Designing a minibinder for an archaeal DUF86 protein

A surface that mixes charged and nonpolar groups poses an awkward chemical problem: covering the oily parts can also strip water from the charges beside them. The site considered here, a stretch of helices and loops on a DUF86 domain-containing protein from Archaea, is such a surface. All structures and effects on binding described below come from computation, and none has been measured in an experiment.

Target sequence: MSRLDRNRVDRLLTEIREAVAVVEGALAVEEESFLRDTRSIYAVRYAIVKIVEAAALIGSQILEAIYGVAPETYSEVFEQLGKRGVLSPNVSMSFKKLAGLRNILVHRYWSVDDSRVYREAKGNGLKTIKMFIDEIRRYVYERSG

Starting minibinder, 63 residues long: MTREEEFERLVREAAELLEKLRALGNRERYERYAAAYRRFVRDGDTEALAPLVDFLDFLVRNN

Predicted starting complex, target first:
């Protein structure tokens, strides 16, 4: 079917919301306390992987079903969503960077700077992910057709 | 592992993942990724093939 599977999009958005809640909980302490807590570090790392992968599934479904595009990488998913106006330019750019971080977390985890991850997420990182959720919901449920 | 051995491994791995994708029944999706695969194999493009393998594995695991 060339139309979106809205139930799958909703399930994936729920997975993103749950992962965001994990990150919010882990960031509720000071950076020093976070860096001492291996469980919180791993929870945040995995939550980021889940966020990017769930977002890429949503984006891939939209690009294939609506635009006939088959993205070849995680970064291309978010670039194409920005080009098509599904995501704002700021959210598109931020998720391309998150795709890069996901690749490091999965393939080069020993090089991860958890202090930087903490600071960026506590800054604008979580806000941008919440904007992604809102922009996808608007696209899926407010578009005509 | 040599660069040639890495290339051949990635070619085999991508082909296996493409067959799994084909078996999932979305012929249009399969043909799009198969076209990308053929292009990267023709050009000997190990650098493009590695992230394609990662993304194909992701699609297969999540379908």
């Amino acid at each position: 079917m060339s139309r979106l599977d809205r139930n799958r999009v909703d399930r994936l958005l729920t997975e993103i919301r749950e992962a965001v809640a994990v990150v919010e909980g882990a960031l509720a302490v000071e950076e020093e306390s976070f860096l001492r807590d291996t469980r919180s570090i791993y929870a945040v790392r995995y939550a980021i992987v889940k966020i990017v992968e769930a977002a890429a599934l949503i984006g891939s479904q939209i690009l294939e079903a609506i635009y006939g595009v088959a993205p070849e990488t995680y970064s291309e998913v978010f670039e194409q969503l920005g080009k098509r106006g599904v995501l704002s330019p700021n959210v598109s750019m931020s998720f391309k960077k998150l795709a890069g971080l996901r690749n490091i977390l999965v393939h080069r985890y020993w090089s991860v700077d958890d202090s930087r991850v903490y600071r960026e997420a506590k800054g604008n990182g979580l806000k941008t992910i919440k904007m992604f959720i809102d922009e996808i919901r608007r696209y899926v449920y407010e578009r005509s057709g | 592992m040599t660069r040639e051995e890495e290339f051949e491994r990635l070619v085999r791995e991508a082909a296996e993942l493409l067959e799994k994708l084909r078996a999932l029944g979305n012929r249009e999706r399969y043909e799009r990724y198969a076209a990308a695969y053929r292009r990267f194999v023709r050009d000997g493009d190990t650098e493009a093939l590695a992230p394609l393998v990662d993304f194909l594995d992701f699609l297969v695991r999540n379908n």

Each round makes one substitution in the best design so far, called the reference, and is judged against it. The first reference is the starting design, which cannot be placed on the target with any certainty.

Round 1. What does N62E do at the end of the binder's third helix?

Prediction: Binding is expected to weaken. A neutral amide gives way to a longer, negatively charged side chain, but neither design has a reliable placement, so the loss cannot be traced to a contact.

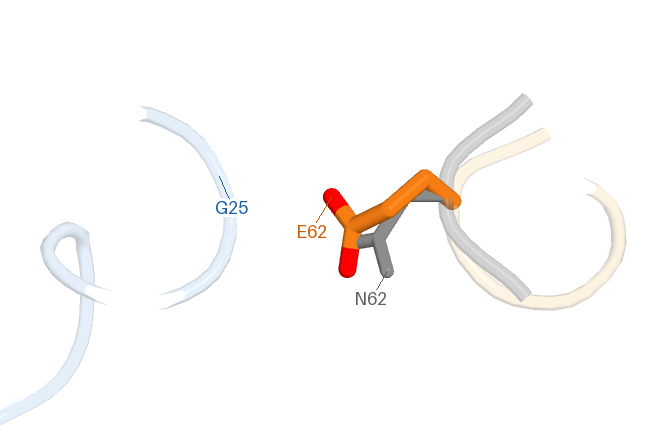
N62E near target Gly25, with the old binder laid onto the new pose; the old side chain is gray, the new one orange and target residues blue. Only one of the repeated predictions is pictured each time, with dashes for its possible hydrogen bonds; only those that persist from model to model count as bonds in the text.

Round 2. How does an aromatic ring fare one position earlier, with R61F?

Prediction: The modelled interaction gets weaker. The third helix trades a positive charge for a hydrophobic ring, and with the binding geometry unresolved it is unclear which change matters.

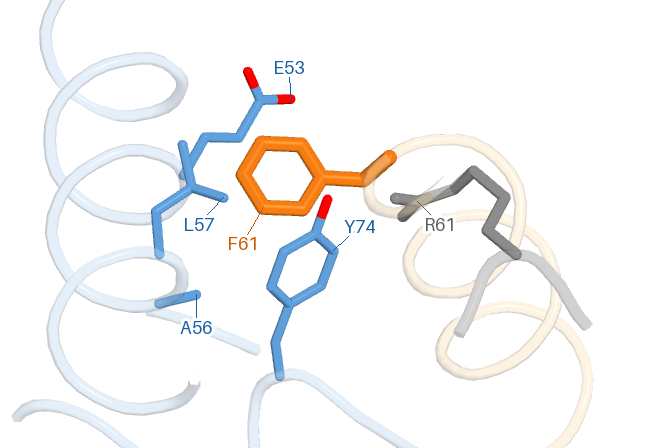
R61F with target Glu53, Ala56, Leu57 and Tyr74, the old binder overlaid on the new pose.

Round 3. What follows from N63Y, in the loop at the binder's C-terminus?

Prediction: Predicted affinity is about the same. Tyrosine is much bulkier than asparagine, yet the binder's position stays uncertain, and the substitution is not kept.

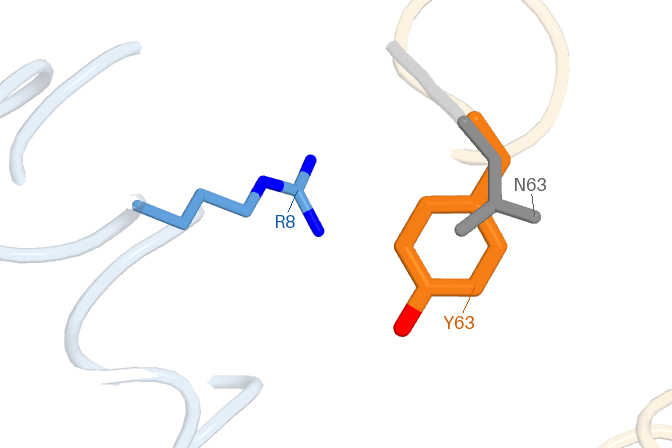
N63Y shown with target Arg8.

Round 4. What if binder position 62 takes a nonpolar side chain, through N62M?

Prediction: There is no appreciable change in modelled binding. Methionine is tolerated where glutamate is not, which may point to a dislike of negative charge here, though there is no dependable structure to check.

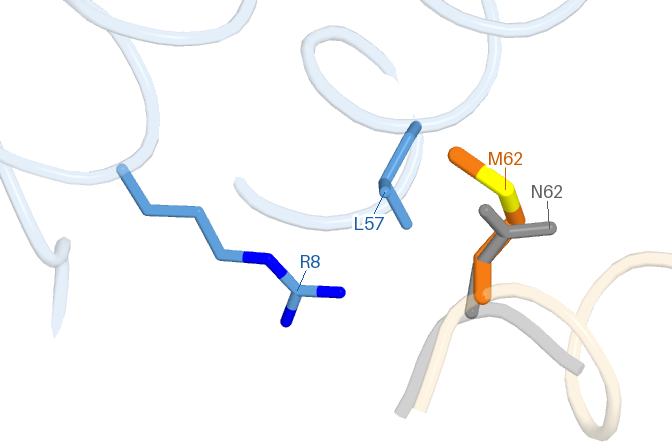
N62M shown with target Arg8 and Leu57.

Round 5. How does a charge reversal in the third helix, R61E, play out?

Prediction: The predicted effect is negative. Both replacements of binder Arg61 so far do worse, despite their very different chemistry. The complex is still too poorly defined to show why.

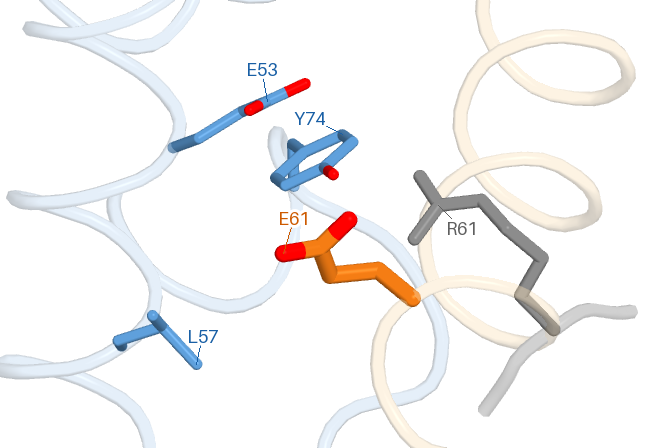
R61E with target Glu53, Leu57 and Tyr74, the old binder overlaid on the new pose.

Round 6. What happens with P51R, earlier in the same helix?

Prediction: Computed binding holds roughly level. Exchanging a rigid proline for a flexible, positive arginine leaves the placement unsettled, and the starting design remains the reference.

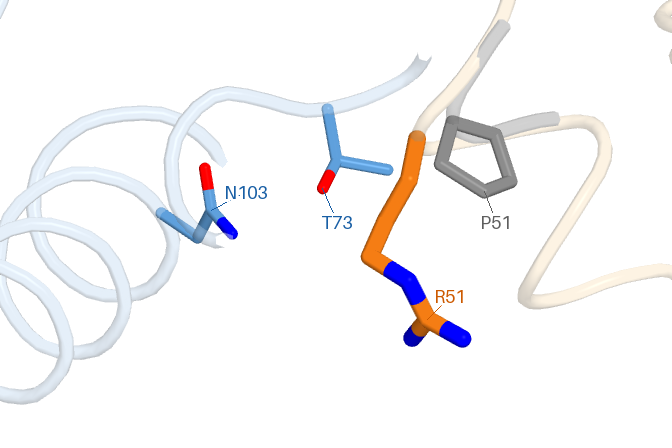
P51R alongside target Thr73 and Asn103.

Round 7. What is the effect of F55L, midway along the third helix?

Prediction: This is a predicted loss. Leucine is hydrophobic too, but smaller and without a flat ring. Size or shape may therefore matter, although neither design offers trustworthy contacts to confirm it.

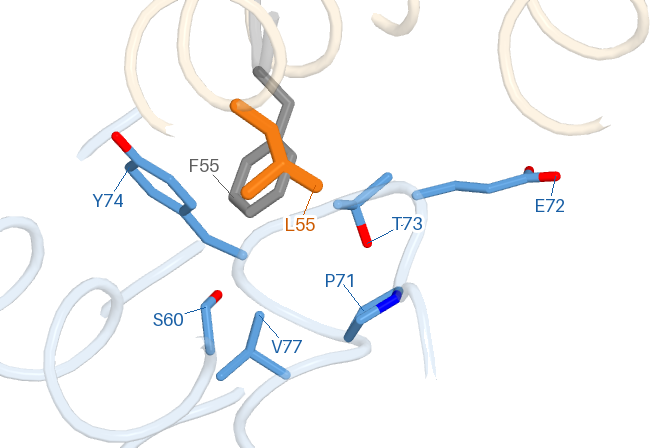
F55L with target Ser60, Pro71, Glu72, Thr73, Tyr74 and Val77.

Round 8. How does the binder respond to a small polar residue at its C-terminus, N63S?

Prediction: The substitution is predicted to strengthen binding, and it enters the reference. The binder now adopts a credible position on the target, although its Ser63 makes no consistent contact there. The contacts do not explain the gain, and since tyrosine made no difference, simply removing asparagine seems insufficient.

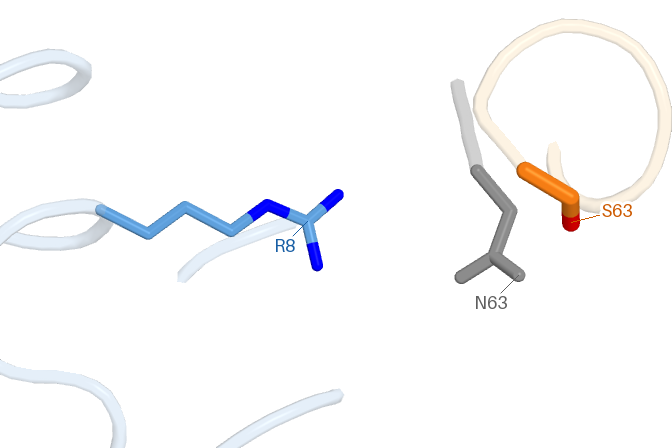
N63S shown with target Arg8.

Round 9. What does E28P do in the binder's second helix?

Prediction: Predicted affinity is higher, so Pro28 is carried forward with Ser63. Neither the glutamate nor the proline steadily engages the target, and binder Leu52 actually loses its contact with target Glu72. Proline restricts the backbone and could act through the binder's own shape, but that is conjecture.

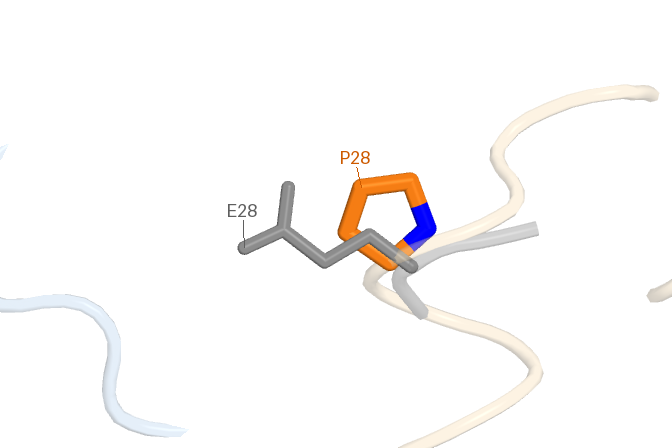
E28P, with no target residue near enough to be drawn.

Round 10. What comes of replacing a ring with a positive charge in the second helix, F40K?

Prediction: The result is a large predicted gain, and Lys40 joins the reference. Binder Phe40 only grazes target Glu72, whereas lysine forms a salt bridge with it. Binder Leu52 also settles back against that glutamate. A likely reading is that this acidic loop residue is much better served by an opposite charge than by a hydrophobic ring.

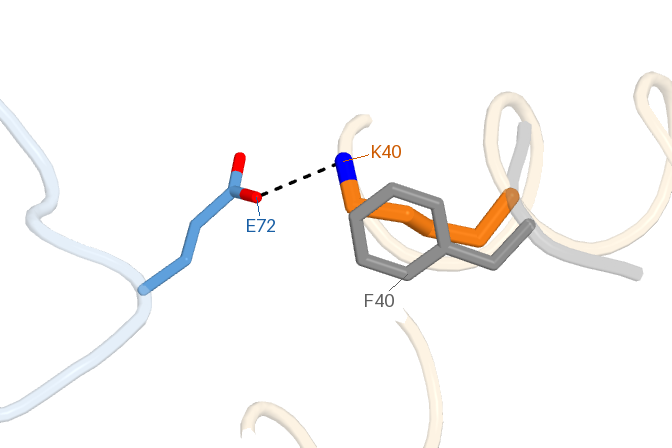
F40K alongside target Glu72.

Round 11. How does D54M, which removes a negative charge from the third helix, fare?

Prediction: Modelled binding weakens. Binder Asp54 makes a salt bridge with target Arg102 and a hydrogen bond to target His107. Methionine keeps neither and merely brushes the histidine, suggesting that this basic, polar patch prefers a carboxylate.

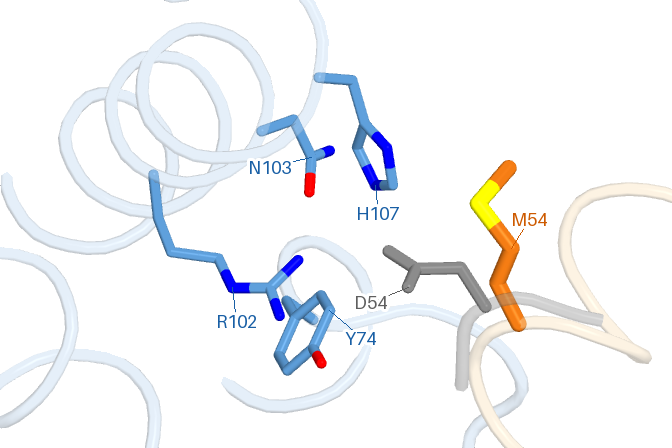
D54M with target Tyr74, Arg102, Asn103 and His107.

Round 12. What if Y33T puts a shorter hydroxyl-bearing side chain in the second helix?

Prediction: Predicted affinity is far lower. Binder Tyr33 lies against target Ala70 and Pro71 and hydrogen-bonds to the backbone of that proline. Threonine has no lasting contact, and binder Arg32 also comes away from target Gly68. A hydroxyl is apparently of little use here without the ring's reach and surface.

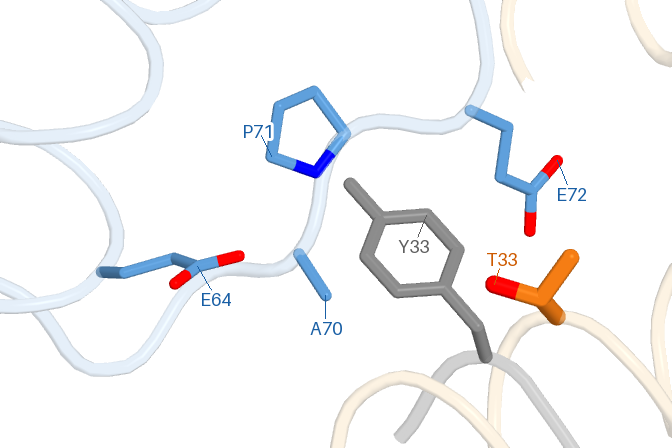
Y33T with target Glu64, Ala70, Pro71 and Glu72.

Round 13. What does another lysine in the second helix, A36K, do?

Prediction: The predicted effect is about neutral, and the reference keeps Ala36. That alanine rests against target Glu72. Lysine retains the contact, adds a salt bridge to the same residue and reaches target Ala70. However, binder Arg39 loses its own bridge to Glu72, and binder Asp54 loses its hydrogen bond to target His107, so gains and losses plausibly cancel.

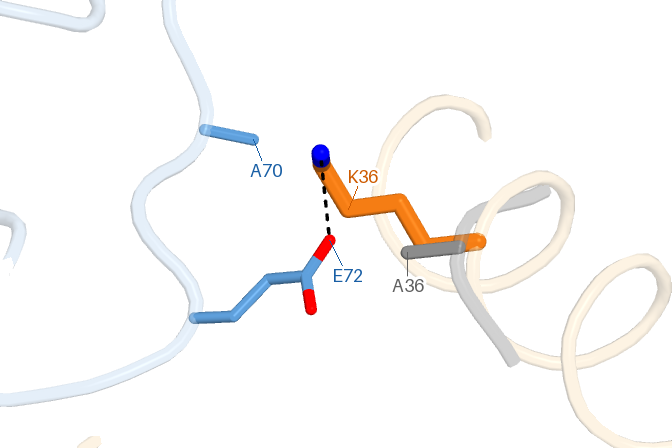
A36K alongside target Ala70 and Glu72.

Round 14. How does lysine fare in the middle of the third helix, with F55K?

Prediction: The modelled interaction gets much weaker. Binder Phe55 nestles among target Pro71, Glu72, Thr73, Tyr74 and Val77. Lysine contacts only Thr73, and the binder takes up a different pose. Together with the earlier leucine result, this suggests that the spot calls for a broad, nonpolar ring, even with an acidic residue nearby.

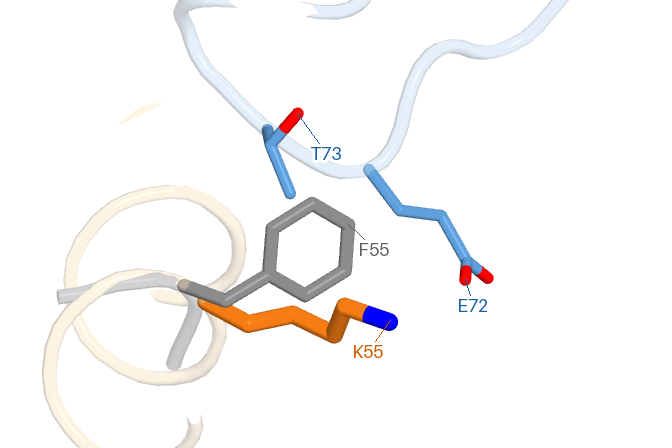
F55K with target Glu72 and Thr73, the old binder overlaid on the new pose.

Round 15. What happens when R61Q makes binder position 61 neutral and polar?

Prediction: Expected binding is essentially unchanged, and Arg61 stays. The arginine sits near the likewise positive target Arg102, while glutamine has no regular partner on the target. Removing the apparent repulsion brings no benefit, and phenylalanine and glutamate both did worse in the starting design, so this pairing of charges may cost little.

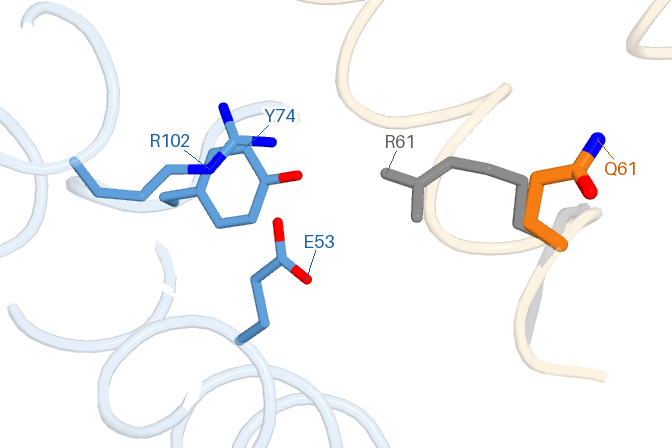
R61Q with target Glu53, Tyr74 and Arg102.

Round 16. What does L59E do in the third helix?

Prediction: It is predicted to weaken binding sharply. Binder Leu59 makes only glancing contact with target Ser60, and glutamate forms a hydrogen bond to it. Binder Asn26 also gains a hydrogen bond to target Glu64, while binder Pro51 parts from target Thr73. These changes do not readily explain so large a loss. Perhaps the new bonds cannot repay the cost of partly burying a charge.

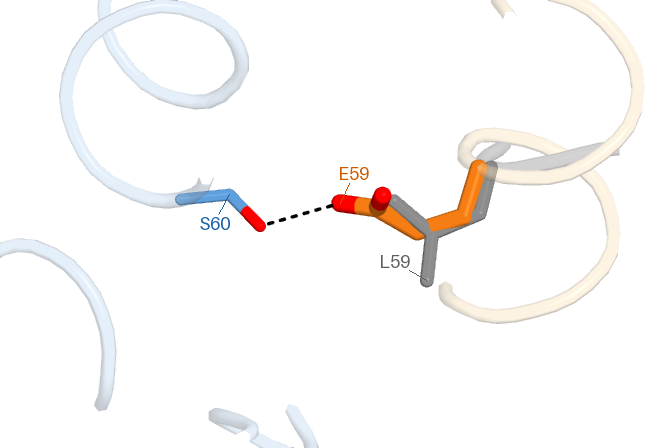
L59E alongside target Ser60.

Round 17. How does a polar amide fare at the neighboring position, with F58Q?

Prediction: A large predicted loss follows. Binder Phe58 presses against target Glu53, Ala56, Leu57 and Tyr74. Glutamine keeps most of these neighbors and adds a hydrogen bond to the Glu53 backbone, but loses Ala56, and binder Arg32 leaves target Gly68. The amide is probably a poor substitute for a ring on this largely nonpolar surface.

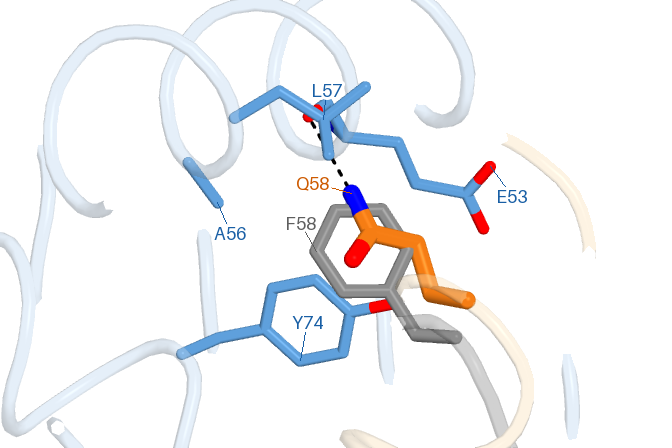
F58Q with target Glu53, Ala56, Leu57 and Tyr74.

Round 18. What is the effect of R32L, back in the second helix?

Prediction: Predicted affinity is lower. Binder Arg32 lies along target Gly68 and Ala70, while leucine finds no stable contact and the binder shifts. Binder Tyr33 swaps its hydrogen bond to the target Pro71 backbone for one to target Glu64. Binder Asp54 loses its bond to target His107, and binder Arg61 moves away from target Arg102. Arginine's length may help hold the whole interface in register.

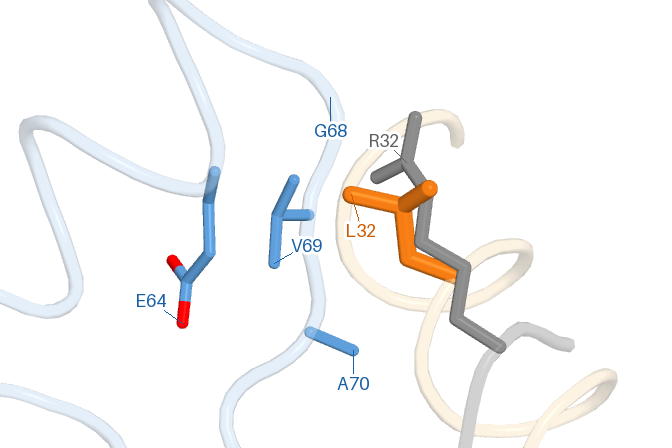
R32L with target Glu64, Gly68, Val69 and Ala70.

Round 19. What if binder position 58 takes a positive charge, through F58R?

Prediction: The predicted effect is strongly negative. Like phenylalanine, arginine contacts target Glu53, Leu57 and Tyr74, and it adds a salt bridge to Glu53. Binder Arg61 also ceases to sit near target Arg102. Yet contact with target Ala56 disappears, just as with glutamine, which suggests that nonpolar coverage matters more here than an added polar bond.

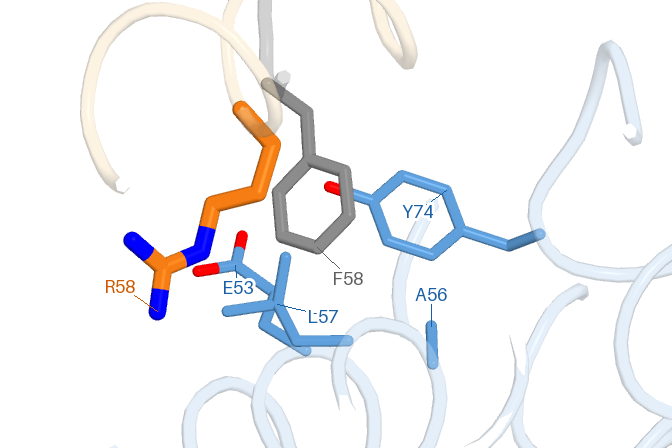
F58R with target Glu53, Ala56, Leu57 and Tyr74.

The best design overall is the reference established in round 10, carrying E28P/F40K/N63S. Its predicted binding is far stronger than that of the start, and its interface is modelled with confidence.

Final sequence: MTREEEFERLVREAAELLEKLRALGNRPRYERYAAAYRRKVRDGDTEALAPLVDFLDFLVRNS

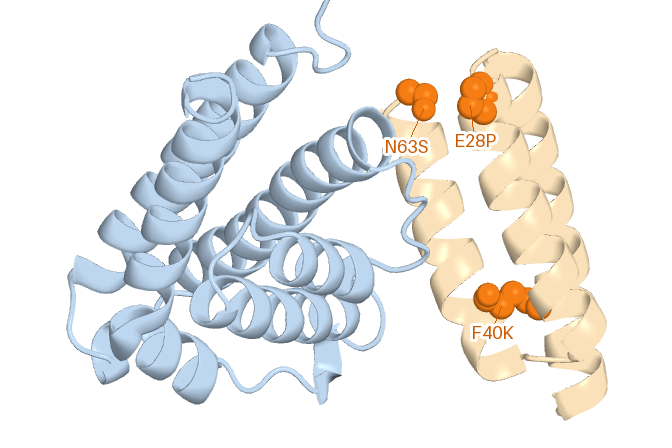
The whole final complex, with the target pale blue, the binder pale orange and the E28P/F40K/N63S side chains as orange spheres.

For this target, the predictions favor aromatic side chains on the binder's second and third helices, flanked by matched charges. Binder Phe55 covers the target's Pro71 to Tyr74 stretch and Val77, and binder Phe58 covers the patch around target Ala56 and Leu57. Binder Tyr33 and the long Arg32 hold the target loop from Gly68 to Pro71.

Among the charges, they favor a positive side chain at binder position 40, facing target Glu72, and a negative one at position 54, facing target Arg102 and His107. Binder Arg29 and Arg39 form salt bridges with target Glu64 and Glu72 respectively, though neither is tested by substitution. The binder's Pro28 and Ser63 are favored too, for reasons the contacts do not reveal.

The predictions argue against shrinking the aromatic residues at 33, 55 and 58 or making them more polar, and against replacing binder Leu59 with an acid. A further positive charge at position 36 brings no net benefit. On this surface, a new hydrogen bond or salt bridge is not expected to pay when it comes at the expense of a well-seated ring.